# Editing a nanobody against an AlpA family phage regulatory protein

The target, an AlpA family protein from Pseudomonadota: MPSAYQSTKDLCERFRCSSRTLFRRMRRADNPFPAPAIAHAGSFNLWDADEVSAWETHERERSRNALTSFPAAASLGGQP

The starting nanobody: EVQLVESGGGLVQAGGSLRLSCVASGITKPMRNTAWYRQPPGNERDWVATIATDFTNYADSVKGRFTVSRDNAKNTLYLQMNSLEPEDTATYYCWDNYNGIWGQGTLVTVSS

Predicted structure:
Amino acid sequence: MPSAYQSTKDLCERFRCSSRTLFRRMRRADNPFPAPAIAHAGSFNLWDADEVSAWETHERERSRNALTSFPAAASLGGQP
Amino acid sequence: EVQLVESGGGLVQAGGSLRLSCVASGITKPMRNTAWYRQPPGNERDWVATIATDFTNYADSVKGRFTVSRDNAKNTLYLQMNSLEPEDTATYYCWDNYNGIWGQGTLVTVSS
Repeated sequence: MPSAYQSTKDLCERFRCSSRTLFRRMRRADNPFPAPAIAHAGSFNLWDADEVSAWETHERERSRNALTSFPAAASLGGQP
Repeated sequence: EVQLVESGGGLVQAGGSLRLSCVASGITKPMRNTAWYRQPPGNERDWVATIATDFTNYADSVKGRFTVSRDNAKNTLYLQMNSLEPEDTATYYCWDNYNGIWGQGTLVTVSS
């Protein structure tokens, strides 16, 4: 059963990026990556998978205008 | 039904000001990352401003003139536009990332 939340490691695997890249995206001006839905001092971060997927959809629309990037993630089936 | 509705657009003289509102209704998730975009006549949609949980950012073309804000209790996003120029003419759209939805747009026309 798929989790509603994804950890930093889950997101790095999903997007094939480093954690440094992930956190840099959270500070980006246009279409920043969402903040964790659950974050406590001294605990791990969890992102809502639906929020991340909505971000990804918008990111693909933004990137398509240049069409110099290969959209990898949304071509996989199996979204809930 | 999740819906974003923009308002406050209209015709204004160069140098003038407008305040746009974007009211979210029927949302099932809180507003976290939200943004304003605009589409000038005959052109692509351009990013204008972002308001996230803990920061804001602006396109270079609007810095110092536009201010984005949000009232989470009212589920409402605002764009205060000052010192308007003819190149600011566009249909302005709001975007709510967590709910994954666009508004339908409000037209701003700036005449010289």

The site was a target loop, Arg28 to Ala37, flanked by helical residues including Arg27, Glu51, Trp55 and His58. The nanobody met it with all three binding loops (CDRs) and with framework residues Tyr37, Trp47 and Trp102. Numbering is sequential along each chain, with no antibody scheme.

Nothing was measured: every structure and outcome here is a computer prediction. Each mutant was built on, and compared with, the best design so far, called the template. All edits were to the binder.

## Asparagine 57 to arginine, asparagine 97 to glutamine

This mutant outperformed the starting design in predicted binding and became the template. In CDR3, the longer Gln97 traded a hydrogen bond to the target's Trp55 backbone for bonds to Asn31 and the Pro32 backbone. In CDR2, Arg57 still touched target Ala29 but brought positive charge near target Arg27. Glutamine's reach may have helped, though neither edit was tested alone.

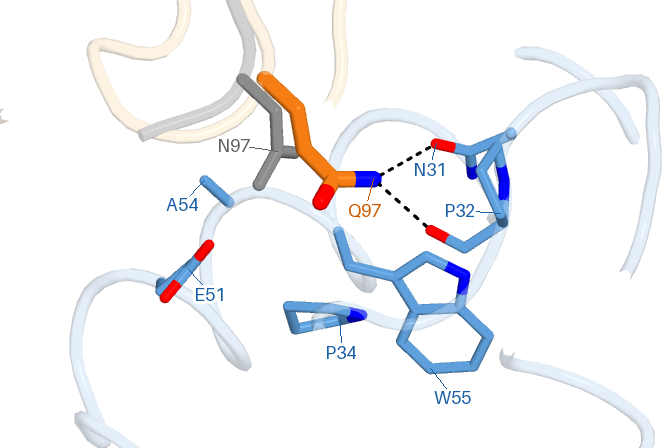
Asparagine 97 to glutamine near target Asn31, Pro32 and Trp55, with the old side chain gray, the new orange and target residues blue. The close-ups each come from a single predicted structure, whose polar contacts are dashed; some don't hold up in repeat predictions, and the text doesn't count them.

## Arginine 32 to phenylalanine, glutamine 97 to serine

These edits seemed to strongly disfavor modelled complex formation, and no reliable pose emerged. In CDR1, Arg32 had formed a salt bridge with target Glu51 and hydrogen bonds to the Ala35 and Pro36 backbone. Phenylalanine's ring can do neither, and serine probably lacked Gln97's reach.

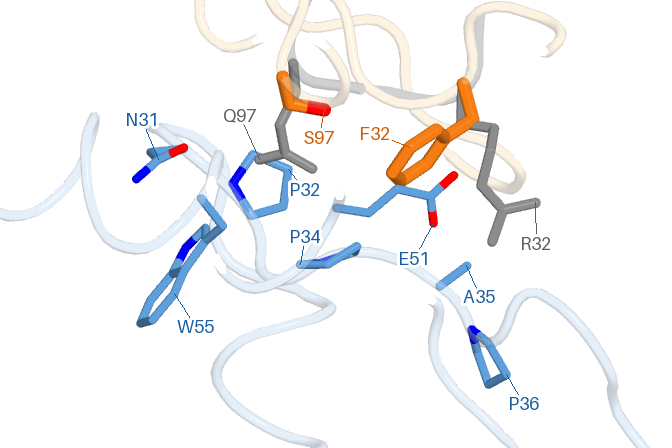
Arginine 32 to phenylalanine and glutamine 97 to serine, with target Pro32, Ala35 and Glu51.

## Aspartate 54 to tryptophan, phenylalanine 55 to tyrosine, tryptophan 95 to leucine, tyrosine 98 to arginine

Carrying these edits, the binder was expected to attach far less firmly, and its placement was uncertain. Tryptophan could not replace Asp54's salt bridge to target Arg27, and leucine offered target His58 less surface than Trp95 had. Blame could not be assigned to any single edit.

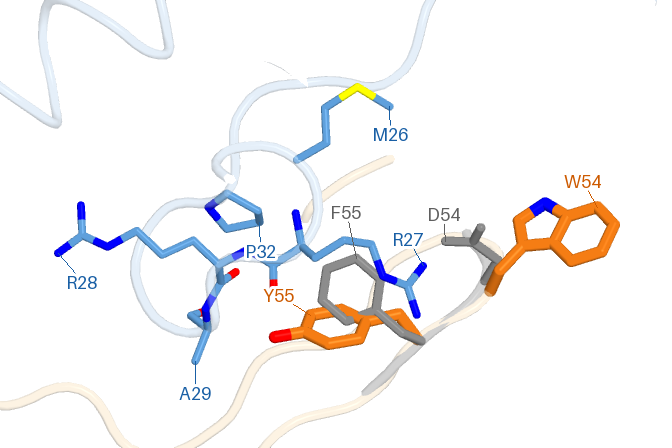
Phenylalanine 55 to tyrosine and aspartate 54 to tryptophan, laid onto the template's pose near target Arg27 and Pro32.

## Arginine 32 to asparagine

Predicted affinity fell sharply with this edit alone, leaving no trustworthy pose. Asparagine is polar but short and neutral, suggesting that arginine's length and charge were needed to link target Glu51 with the loop backbone.

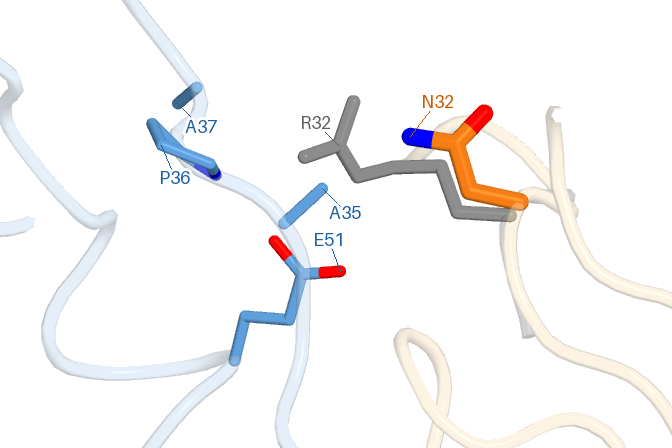
Arginine 32 to asparagine, laid onto the template's pose near target Ala35, Pro36 and Glu51.

## Threonine 34 to serine

This edit improved predicted binding and joined the template. Neither side chain at this CDR1 position touched the target consistently, so the contacts did not explain the gain.

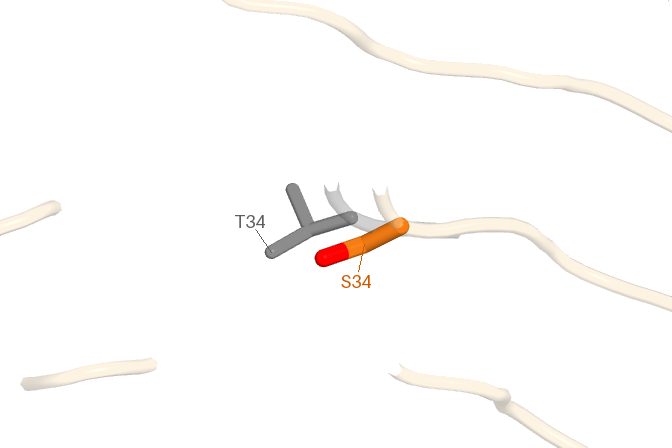
Threonine 34 to serine, with no target residue close enough to draw.

## Threonine 53 to valine

The computed verdict was roughly neutral, and the template kept threonine. Neither of these similarly shaped CDR2 side chains made lasting target contact, although the binder's Tyr98 stopped packing against target Asp48.

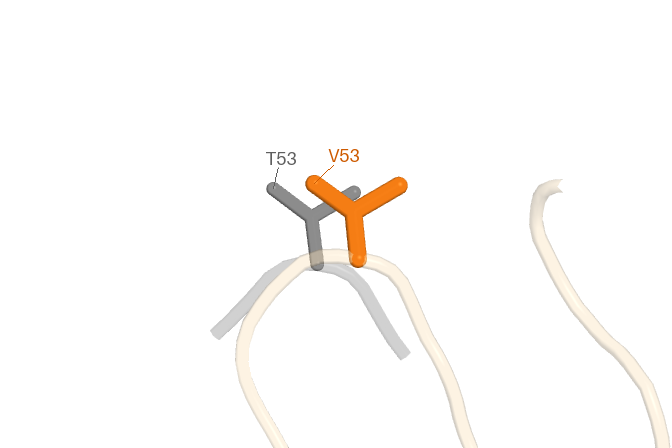
Threonine 53 to valine, with no target residue close enough to draw.

## Arginine 32 to phenylalanine, threonine 50 to alanine, phenylalanine 55 to methionine, tyrosine 98 to phenylalanine

This mutant badly underperformed the template in the prediction and could not be placed with confidence. Besides Arg32's charge, it removed the hydroxyls of Thr50 and Tyr98, which had hydrogen-bonded to the target's Ala29 backbone and Asp48, respectively.

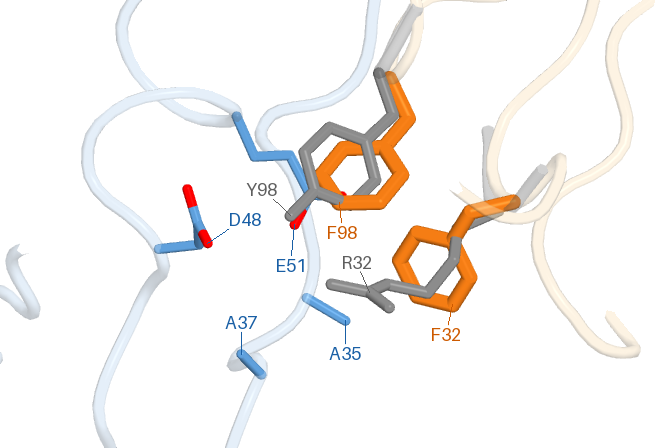
Arginine 32 to phenylalanine and tyrosine 98 to phenylalanine, laid onto the template's pose near target Asp48 and Glu51.

## Methionine 31 to phenylalanine, threonine 53 to valine, tyrosine 98 to arginine, asparagine 99 to arginine

Together, these edits seemed to favor modelled complex formation, and all entered the template. Val53 now rested against target Ala35, a natural nonpolar pairing. Arg98 gave up tyrosine's contacts with target Asp48 but stayed against Glu51, whose negative charge may have suited it. Positions 31 and 99 had no steady contact before or after.

Elsewhere, the binder's Trp95 gained packing against target Ala54 and a hydrogen bond to His58. Binder Asn33 shifted its backbone partner from target Pro32 to Phe33, and Gln97 released target Asn31. No edit could be credited individually.

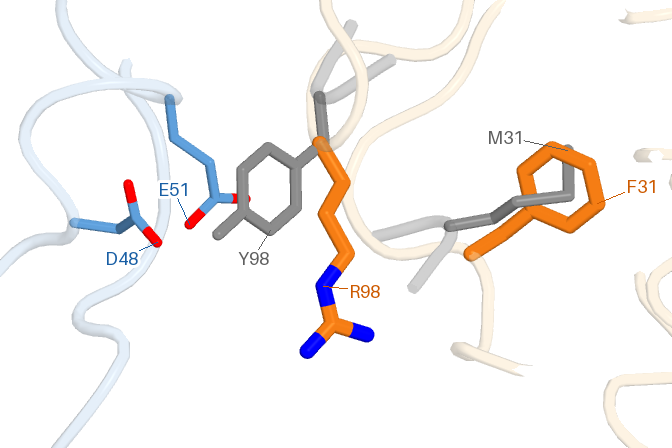
Tyrosine 98 to arginine and methionine 31 to phenylalanine, with target Asp48 and Glu51.

## Asparagine 33 to glutamine

With this CDR1 edit, the binder was expected to attach about as firmly, so Asn33 stayed. The longer amide kept the hydrogen bond to the target's Phe33 backbone and also touched Pro34. Binder Arg98 gained a salt bridge to target Glu51, while Phe55 lost target Met26, perhaps an even trade.

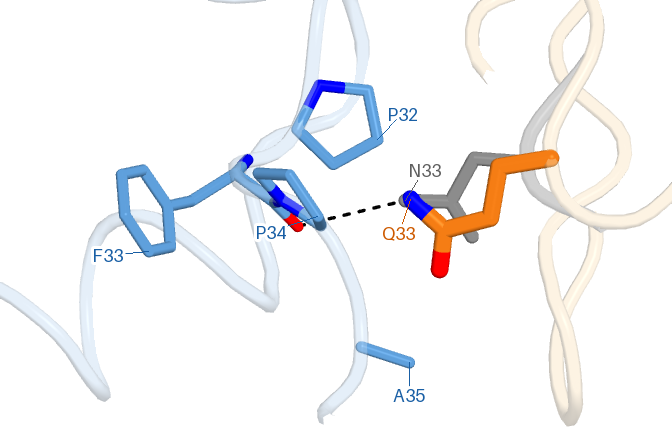
Asparagine 33 to glutamine beside target Phe33 and Pro34.

## Arginine 57 to tryptophan

Predicted affinity dropped steeply. Tryptophan still touched target Ala29 and removed the like-charge pairing with Arg27, but its CDR2 neighbors suffered: Val53, Asp54 and Phe55 lost their contacts with target Ala35, Arg27 and Pro32, respectively. The bulky ring may have unseated the loop.

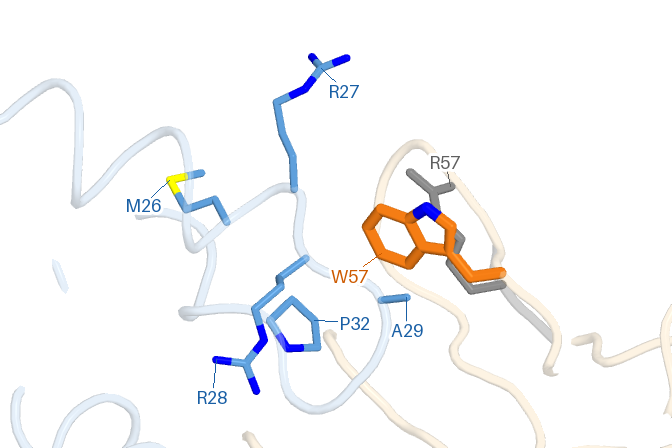
Arginine 57 to tryptophan near target Arg27, Ala29 and Pro32.

## Asparagine 33 to proline, aspartate 54 to asparagine, arginine 57 to isoleucine, glycine 100 to proline

This combination severely impaired predicted binding and gave no dependable pose. Proline cannot donate Asn33's hydrogen bond to the target backbone, and neutral Asn54 cannot form a salt bridge with target Arg27. The prolines may also have distorted CDR1 and CDR3.

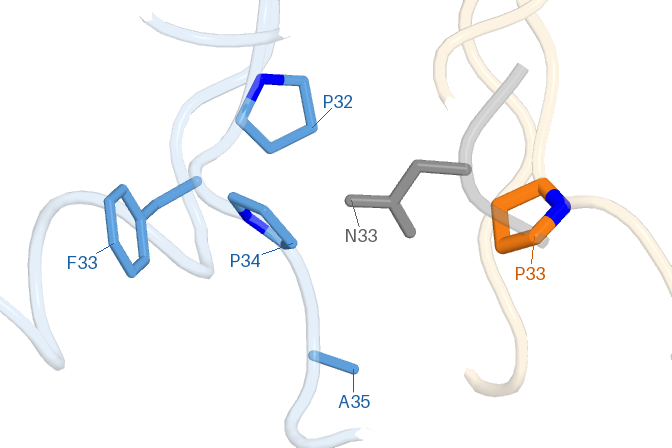
Asparagine 33 to proline, laid onto the template's pose near target Phe33 and Pro34.

## Arginine 32 to threonine, arginine 98 to tyrosine

The computed verdict was strongly destabilizing for binding. Thr32 managed a hydrogen bond to target Glu51, but the salt bridge and the bonds to the Ala35 and Pro36 backbone disappeared. Tyr98 packed against Glu51 as arginine had. Since earlier templates carried Tyr98, losing Arg32 was the likelier cause.

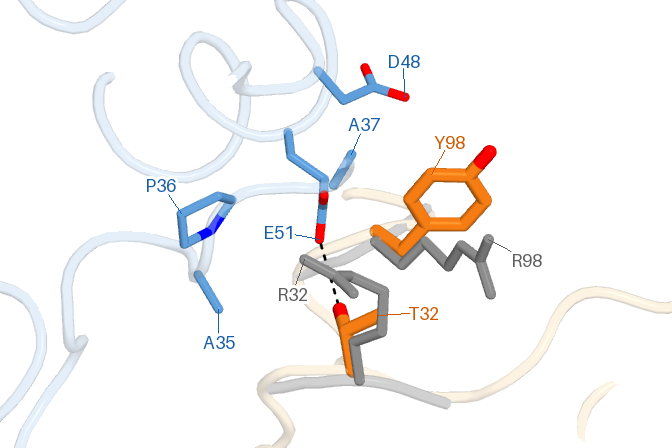
Arginine 32 to threonine and arginine 98 to tyrosine, with target Ala35, Pro36 and Glu51.

## Valine 53 to methionine, phenylalanine 55 to isoleucine, arginine 57 to lysine, arginine 98 to glutamate

In the prediction, this mutant trailed the template by a wide margin, with no convincing pose. It removed the Phe55 ring that had covered target Met26, Arg27 and Pro32, and put negative charge at a position facing target Glu51. Either could have hurt.

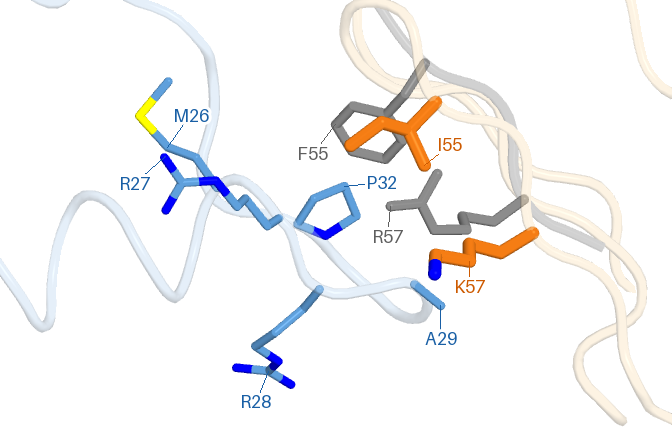
Phenylalanine 55 to isoleucine and arginine 57 to lysine, near target Met26, Arg27 and Pro32.

## Threonine 50 to proline, valine 53 to proline, phenylalanine 55 to valine, arginine 57 to glutamate

These edits appeared to weigh heavily against modelled complex formation, leaving the pose unresolved. Glutamate might have complemented target Arg27, but any benefit was probably swamped by prolines in CDR2 and the loss of Thr50's hydroxyl and Phe55's ring.

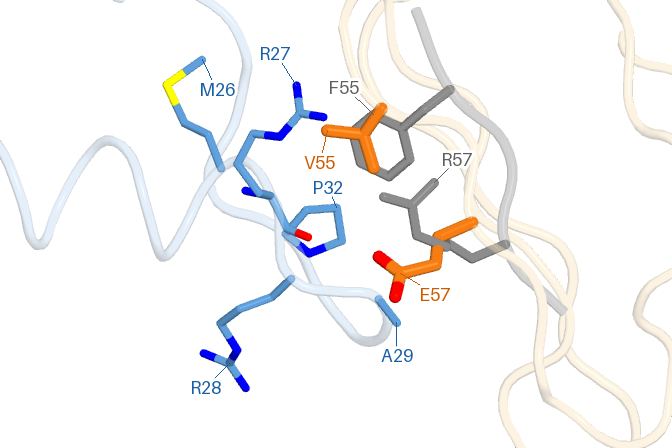
Phenylalanine 55 to valine and arginine 57 to glutamate, near target Arg27, Ala29 and Pro32.

## Threonine 50 to leucine, aspartate 54 to glutamate, glutamine 97 to lysine, glycine 100 to leucine

So edited, the binder was expected to hold far more loosely, and no credible pose was found. Thr50 and Gln97 had both hydrogen-bonded to the target loop's backbone, and their replacements may have fitted poorly. Leucine also added bulk where Gly100 had only grazed target Ala54.

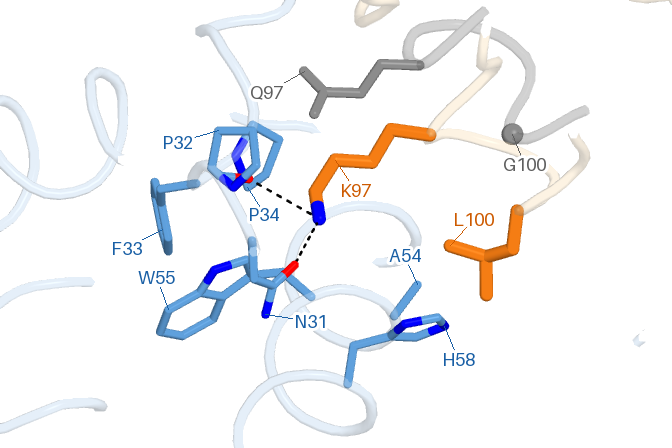
Glutamine 97 to lysine and glycine 100 to leucine, near target Pro32, Pro34 and Ala54.

## Threonine 50 to leucine, arginine 57 to lysine

Predicted affinity decreased relative to the template. Leu50 packed against target Ala29 and Pro32 but lacked threonine's hydrogen bond to the Ala29 backbone. Binder Lys57 and Trp47 gained backbone bonds to target Arg27 and Ala29, respectively. These apparently could not compensate, as Asn33 lost its bond to target Phe33 and Phe55 slipped off target Met26 and Pro32.

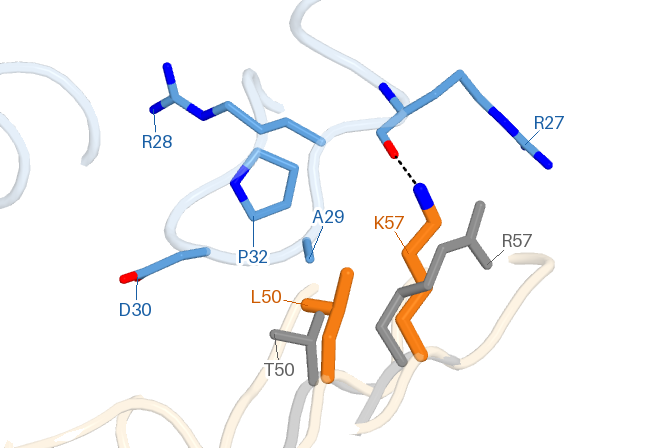
Threonine 50 to leucine and arginine 57 to lysine, near target Arg27, Ala29 and Pro32.

## Arginine 98 to proline, glycine 100 to histidine

This CDR3 pair impaired predicted binding. Pro98 still touched target Glu51, and His100 packed against target Ala54 and Thr57. However, the binder's Trp95 lost its Ala54 contact and its hydrogen bond to His58, suggesting that the reshaped loop displaced a useful neighbor.

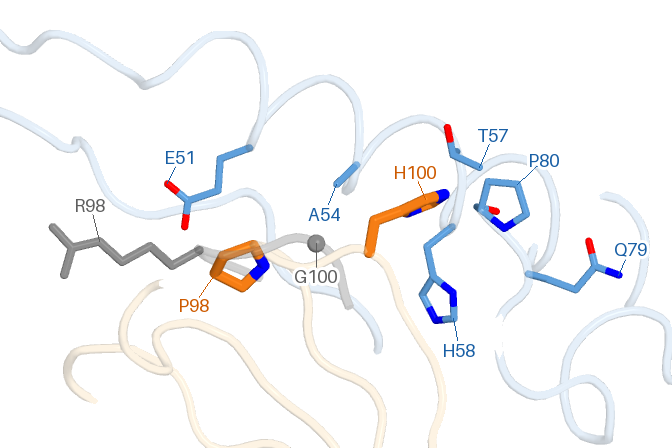
Glycine 100 to histidine and arginine 98 to proline, near target Glu51, Ala54 and Thr57.

## What this target wants from a binder

The best design overall: EVQLVESGGGLVQAGGSLRLSCVASGITKPFRNSAWYRQPPGNERDWVATIAVDFTRYADSVKGRFTVSRDNAKNTLYLQMNSLEPEDTATYYCWDQRRGIWGQGTLVTVSS

It carried Phe31, Ser34, Val53, Arg57, Gln97, Arg98 and Arg99. Its predicted binding was far better than the starting design's, and its interface was modelled with confidence.

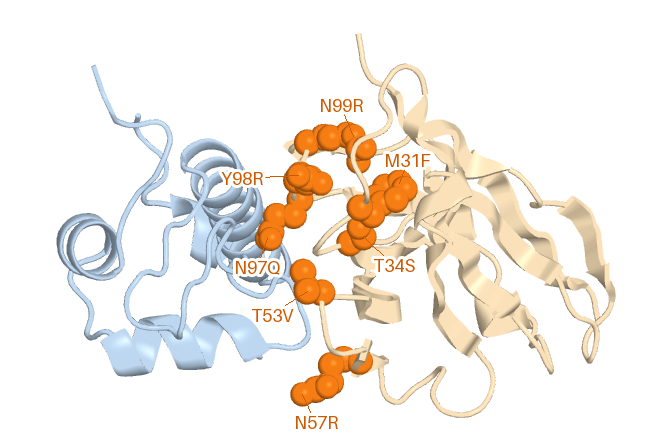
The whole final complex, with the target pale blue, the binder pale orange and side chains that differ from the start as orange spheres.

Above all, the predictions favor arginine at binder position 32, long and charged enough to join target Glu51 to the loop backbone. Every mutant lacking it fared far worse. They also favor polar side chains that hydrogen-bond to that loop's backbone: Thr50, Gln97 and an amide at 33.

In CDR2, the favored arrangement pairs Asp54 with target Arg27, lays Phe55 over target Met26 and Pro32, and sets Val53 against target Ala35, though that evidence came mostly from combined edits. Binder Trp95 and Trp102 cover target His58, while the unedited Tyr37 and Trp47 meet target Asp30. Serine is preferred to threonine at 34, for reasons unknown.

The predictions argue against tryptophan at 57 and, less conclusively, against new prolines in the binding loops or bulk at 100. Above any new contact, they favor keeping the neighboring ones intact.